# Mutating a nanobody against an HTH cro/C1-type domain-containing protein

Target, an HTH cro/C1-type domain-containing protein: MALKTRMKEYRARYQMSQEDLAGLVGVRRETIGNLEKGRYNPSLKLAMDIARVFETTVEELFWFTEE

Starting nanobody: QVKLEESGGGLVQAGRSLRLSCAASEHLDDILGSGWFRQAPGKERESVAVINRDGDRTSYADSVKGRFTISRDNAKKTLYLQMNSLKPEDTAVYYCAALSVSYGSGLSWGQGTQVTVSS

Backbone model:
Amino acid sequence: MALKTRMKEYRARYQMSQEDLAGLVGVRRETIGNLEKGRYNPSLKLAMDIARVFETTVEELFWFTEE
Amino acid sequence: QVKLEESGGGLVQAGRSLRLSCAASEHLDDILGSGWFRQAPGKERESVAVINRDGDRTSYADSVKGRFTISRDNAKKTLYLQMNSLKPEDTAVYYCAALSVSYGSGLSWGQGTQVTVSS
């Protein structure tokens, strides 16, 4: 199971850096970077906060693929 | 649910300074993160500056680094954007945005304040 995300696409819509998103949702930039690379599963709260920033749902932002 | 109201916009000559204010309906400790965004006519809204909850980490768009400073005043429930060395390219509607620590709707946005920089 590999985590996939549309975070990079959504950040581009707002012309928002990883540092910007990290500041809005209360994490470090490295956390956003690792999440965008699918290196770990986000907490439910973090996933929901990111979804709130982009005015979308957790399911639109994150999904899993079989690998 | 946080309500945001921007002020301080206007028409200024290039090279001059302007300070934007954003009054919040909630104490700033109840805001997870906040920032300023801008939108020029015919362009997408872009991030300008962001400040974290504790106020100790900030980030800036490359185009404004060294000229703009984001800050906050907890006692006044107010977020600021100090804009120095303004350029015609800074002309836009500036929006304050905040994400509440409580779960709810998305980013809260102000109605925007126009900044126009003449050459």

The site had two parts. The nanobody's framework, CDR1 and CDR2 covered the target's stretch from Tyr14 to Val27, while CDR3 lay against a helix carrying the target's Met48, Arg52 and Val53. Numbering is sequential along each chain and follows no antibody scheme.

All structures and binding outcomes here were computed, and none was measured. Each mutant was made from, and compared with, the best design so far, called the reference. Mutated positions always belong to the nanobody.

## Mutant 1

Ser100 to Ala and Leu107 to Trp both altered CDR3. The backbone of Ser100 had hydrogen-bonded to the target's Arg52, and Leu107 had rested on its Val53. The pair was predicted to be severely deleterious, and no reliable pose emerged. A backbone bond needs no serine hydroxyl, so tryptophan's bulk was a plausible but unproven cause.

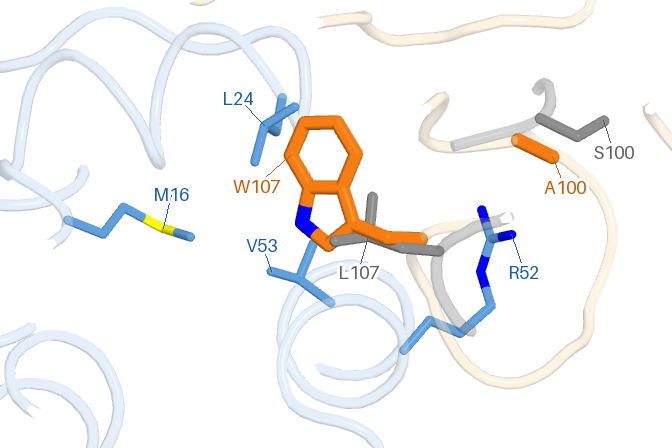
Leu107 to Trp and Ser100 to Ala laid onto the reference pose near target Leu24, Arg52 and Val53, with old side chains gray, new ones orange and target residues blue. Here and below, any dashes link polar atoms that lie close in one sampled model; the text follows the consensus of the predictions, so the two can differ.

## Mutant 2

Leu99 to Tyr was paired with Ser102 to Ala. Leu99 had packed against the target's Arg52 and Val53, and the Ser102 backbone had bonded to that arginine. Computed binding went down. Tyr99 kept Val53 and hydrogen-bonded to the target's Asp49, but Ala102 made no lasting contact. Arg52 gained a backbone bond from the nanobody's Gly104 while losing those from positions 100 and 102, suggesting that the loop had shifted unfavorably.

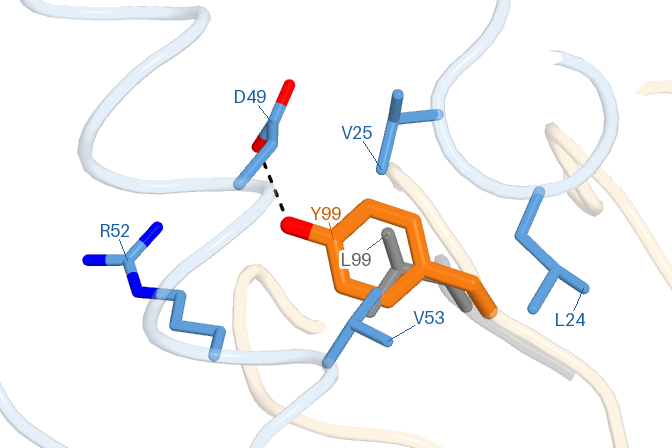
Leu99 to Tyr beside target Asp49, Arg52 and Val53.

## Mutant 3

This mutant combined Leu32 to Val in CDR1 with Gly104 to Tyr in CDR3. Leu32 had covered the target's Val25 and Gly26, while Gly104 only grazed its Arg52. It was predicted to bind worse. The shorter Val32 reached only Val25, and Tyr104 stayed marginal. New contacts elsewhere, including a salt bridge to the target's Glu19, apparently could not offset the loss of backbone bonds from the nanobody's Gly33 and Ser100.

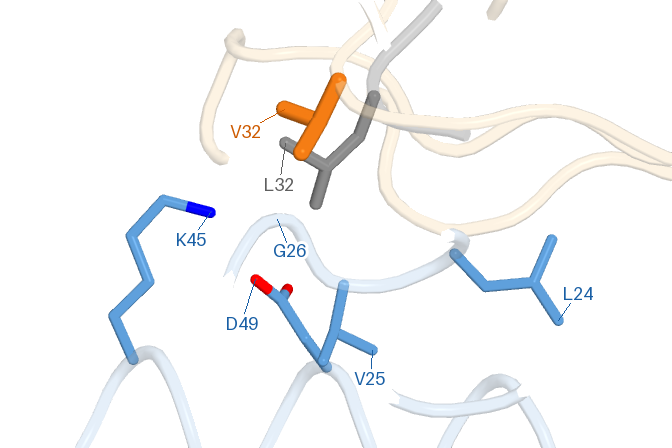
Leu32 to Val near target Leu24, Val25 and Gly26.

## Mutant 4

Gly33 to Ser came with Ser59 to Thr. Gly33 had formed a backbone-to-backbone hydrogen bond with the target's Leu24. Ser59, in CDR2, had lain against the target's Glu19 and bonded to its Asp20. The mutations were predicted to destabilize the complex greatly, leaving its pose uncertain. Each added a little bulk at a close contact, so either might have been responsible.

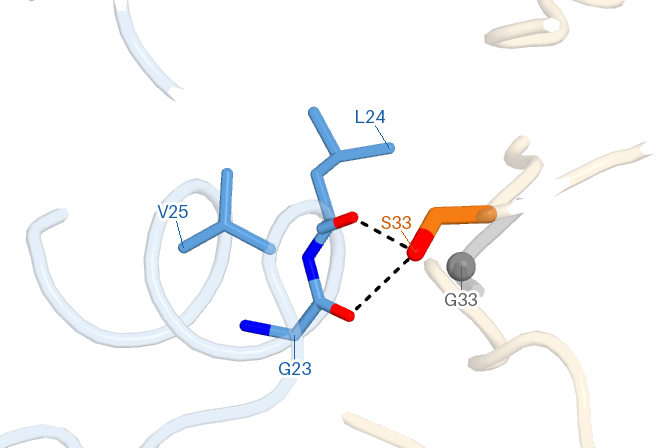
Gly33 to Ser beside target Gly23, Leu24 and Val25.

## Mutant 5

Gly33 to Arg and Gly104 to Tyr replaced two glycines, the first bonded to the target's Leu24 backbone and the second just brushing its Arg52. Computed binding fell sharply, and the nanobody could not be placed with confidence. Mutant 3 had retained a pose with Tyr104, which cast more suspicion on Arg33.

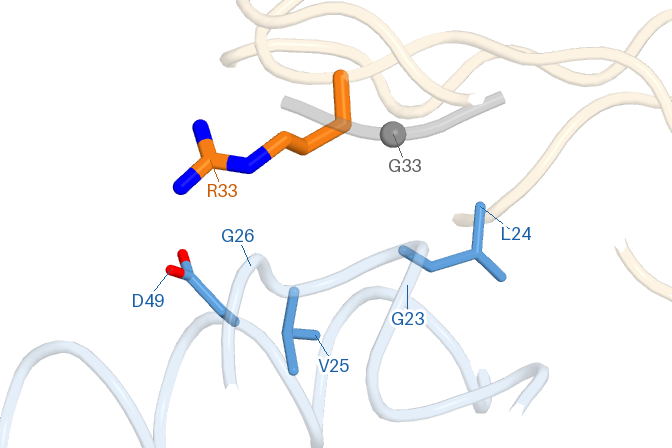
Gly33 to Arg near target Gly23, Leu24, Val25 and Gly26.

## Mutant 6

Ser100 to Pro and Gly104 to Ser changed positions that met the target's Arg52, one through a backbone bond and the other only faintly. The pair was predicted to be beneficial and became the reference. Pro100 kept the bond, as proline's carbonyl can still accept one, while Ser104 had no stable contact. Both mutations restrict backbone freedom and may have helped hold CDR3 in its bound shape.

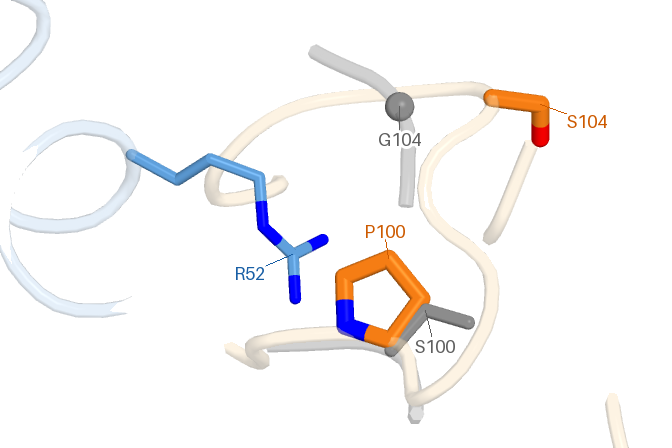
Ser100 to Pro and Gly104 to Ser with target Arg52.

## Mutant 7

Asp30 to Ser was tested with Tyr103 to Pro. Asp30, in CDR1, had no persistent partner. Tyr103 in this reference had packed on the target's Met48, Asp49 and Arg52 and hydrogen-bonded to Asp49 and the Lys45 backbone. Computed binding went up, and both mutations were carried forward. The contacts did not explain this, since Pro103 merely skimmed Arg52 and Ser30 remained unengaged. A stiffer loop or the removal of a negative charge might have contributed.

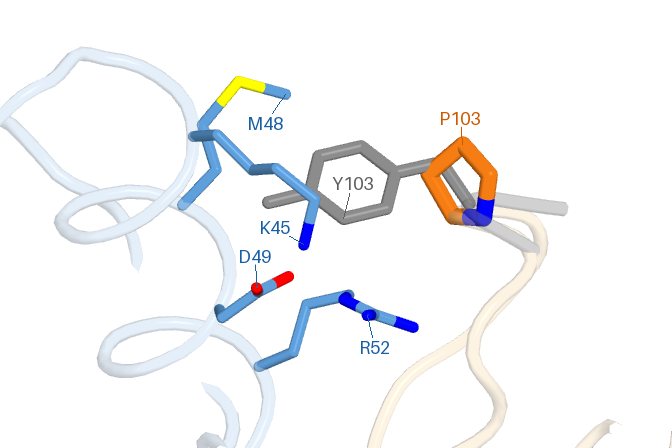
Tyr103 to Pro beside target Lys45, Met48, Asp49 and Arg52.

## Mutant 8

Leu99 to Ile and Ser102 to Phe were introduced together. Leu99 had sat against the target's Val25, Arg52 and Val53, and the Ser102 backbone had bonded to Arg52. This combination was predicted to be very harmful. Ile99 made only glancing contacts, and Phe102 had no consistent partner. As in mutant 2, both positions had changed, so leucine's shape, serine's role in the loop or both could have mattered.

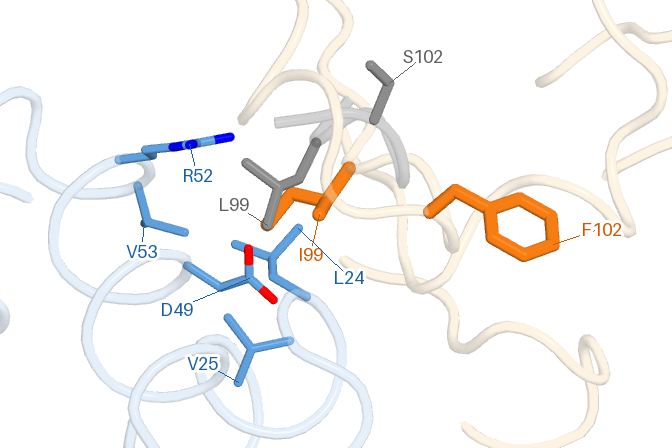
Leu99 to Ile and Ser102 to Phe near target Val25, Asp49, Arg52 and Val53.

## Mutant 9

In CDR2, Asn52 to Asp accompanied Arg57 to Tyr. Asn52 had lightly touched the target's Gly23, and Arg57 had hydrogen-bonded to its Val27 backbone. The mutant was predicted to bind much worse. Asp52 stayed peripheral, and Tyr57 lost the bond. The pair also made CDR2 more negative, probably a poor match for the target's acidic Glu19 and Asp20.

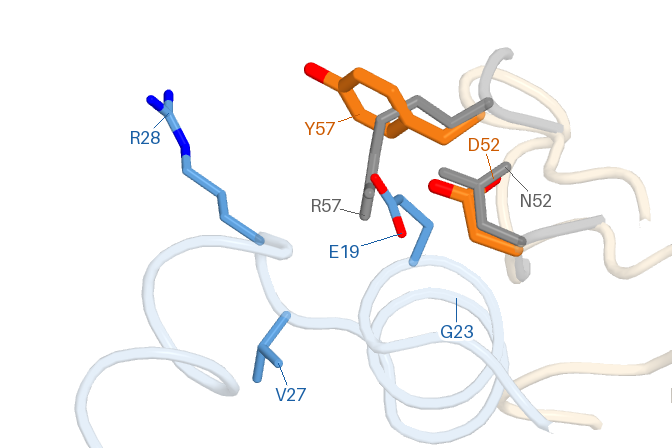
Arg57 to Tyr and Asn52 to Asp near target Glu19, Gly23, Val27 and Arg28.

## Mutant 10

Arg53 to Gln changed a CDR2 residue that had no regular contact with the target. It was predicted to be neutral, and the reference was kept. Gln53 was equally detached, suggesting that this charge mattered little.

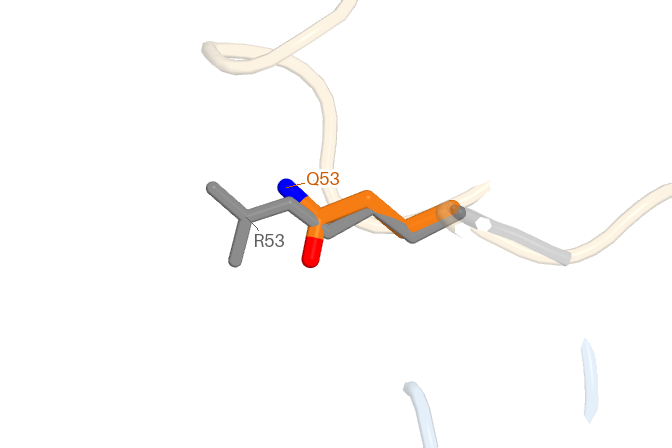
Arg53 to Gln, with no target residue close enough to be drawn.

## Mutant 11

Gly33 to Phe was combined with Val50 to Ser. Gly33 had bonded to the target's Leu24 backbone, and Val50 had packed across its Asp20, Gly23 and Leu24. Computed binding dropped steeply, with no dependable pose. Crowding at position 33 and the loss of nonpolar packing at position 50 were both plausible causes.

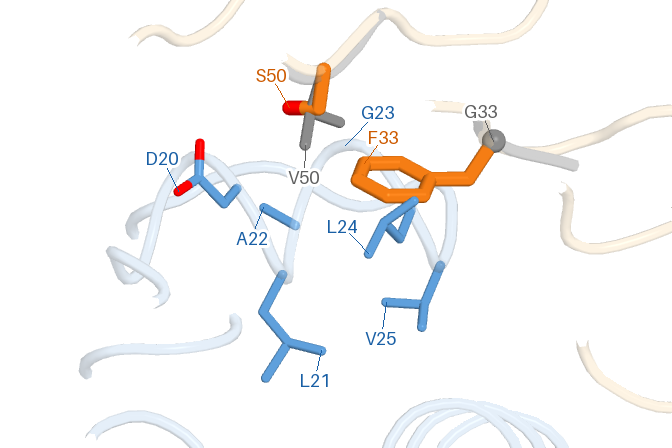
Gly33 to Phe and Val50 to Ser laid onto the reference pose near target Asp20, Gly23 and Leu24.

## Mutant 12

Arg57 to Asn and Val101 to Trp replaced the residue bonded to the target's Val27 backbone and one at the fringe of its Arg52. The pair was predicted to be strongly deleterious. Trp101 gained packing and a backbone bond with the target's Lys45, and the nanobody's Pro103 reached target Lys45 and Met48. Asn57, however, lost contact. As with Tyr57, arginine's reach or charge may have been missed.

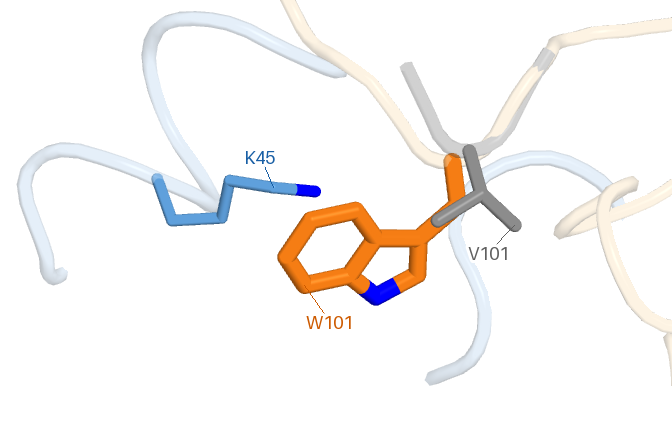
Val101 to Trp beside target Lys45.

## Mutant 13

Gly33 to Ser was made alone, at the backbone bond to the target's Leu24. It was predicted to destabilize the complex severely and gave no trustworthy pose. Even a small side chain was therefore enough, probably because the two backbones left no room or required a conformation suited to glycine.

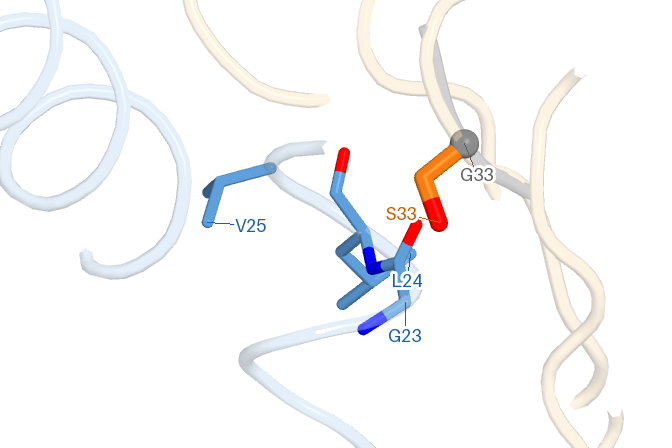
Gly33 to Ser laid onto the reference pose beside target Gly23, Leu24 and Val25.

## Mutant 14

Ser59 to Asp came with Val101 to Leu. Ser59 had touched the target's Glu19 and bonded to its Asp20, while Val101 had grazed its Arg52. Computed binding went far down. Asp59 found a hydrogen bond to the target's Ser17 but placed a negative charge beside Asp20. That repulsion seemed the likelier cause, as Leu101 remained at the margin.

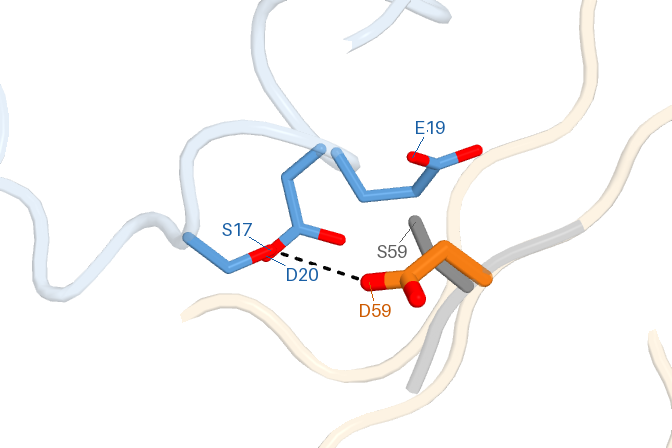
Ser59 to Asp beside target Ser17, Glu19 and Asp20.

## Mutant 15

Gly33 to Ile and Ser59 to Tyr changed the partners of the target's Leu24 backbone and of its Glu19 and Asp20, respectively. The mutant was predicted to bind far worse, and its placement was unresolved. Losing glycine could have sufficed, so little was learned about Tyr59.

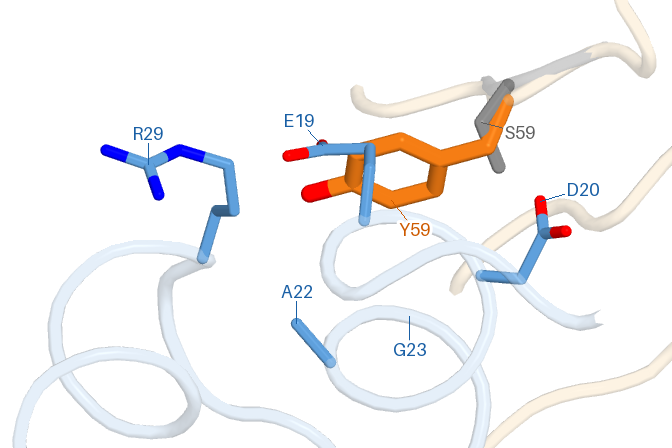
Ser59 to Tyr laid onto the reference pose near target Glu19, Asp20 and Gly23.

## Mutant 16

Gly106 to Arg altered a CDR3 position that had only brushed the target's Arg52. It was predicted to be helpful and became the reference. Arg106 itself held no lasting contact, but the nanobody's Leu107 now packed on the target's Glu55, and its Asn52 on target Gly23. The effect appeared indirect, perhaps through loop shape or longer-range attraction to acidic residues.

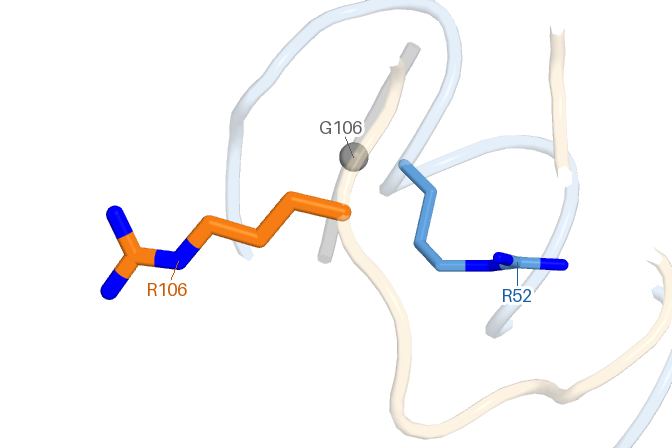
Gly106 to Arg with target Arg52.

## The best design and what the target wants

Mutant 16 was the best design, with a confidently modelled interface and much better predicted binding than the start. It carried Asp30 to Ser, Ser100 to Pro, Tyr103 to Pro, Gly104 to Ser and Gly106 to Arg.

Final nanobody: QVKLEESGGGLVQAGRSLRLSCAASEHLDSILGSGWFRQAPGKERESVAVINRDGDRTSYADSVKGRFTISRDNAKKTLYLQMNSLKPEDTAVYYCAALPVSPSSRLSWGQGTQVTVSS

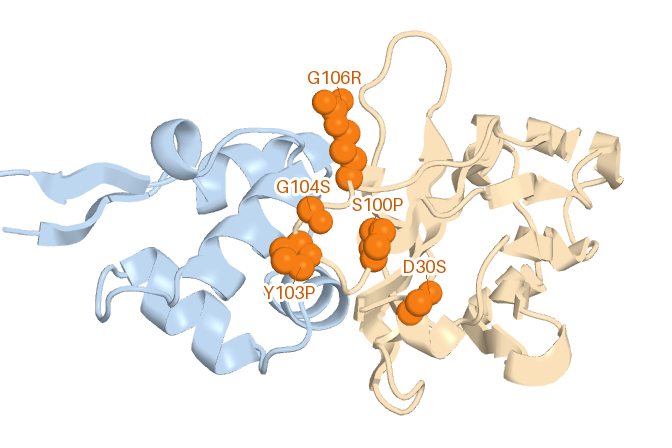
The whole final complex, with the target pale blue, the nanobody pale orange and side chains differing from the start as orange spheres.

The predictions favored close backbone contact. The clearest requirement was glycine at nanobody position 33, against the target's Leu24. The nanobody's Ser47, never mutated, paired its backbone with target Tyr14, while the backbones of Pro100, Ser102 and Ser105 held target Arg52.

Around these bonds, the predictions favored keeping nonpolar Leu32, Val50, Leu99 and Leu107 over the target's Leu24, Val25 and Val53, and small, uncharged Ser59 beside its Asp20. Arg57 also seemed worth keeping, although it ended near the like-charged target Arg28 without its earlier Val27 bond. These preferences rested on paired mutations and were less certain.

The predicted gains came with prolines and replaced glycines in CDR3, which suggested that loop shape mattered more than added side-chain contacts. The predictions argued against any side chain at position 33 and, more tentatively, against negative charge facing the target's Glu19 and Asp20 or new bulky aromatics in CDR3.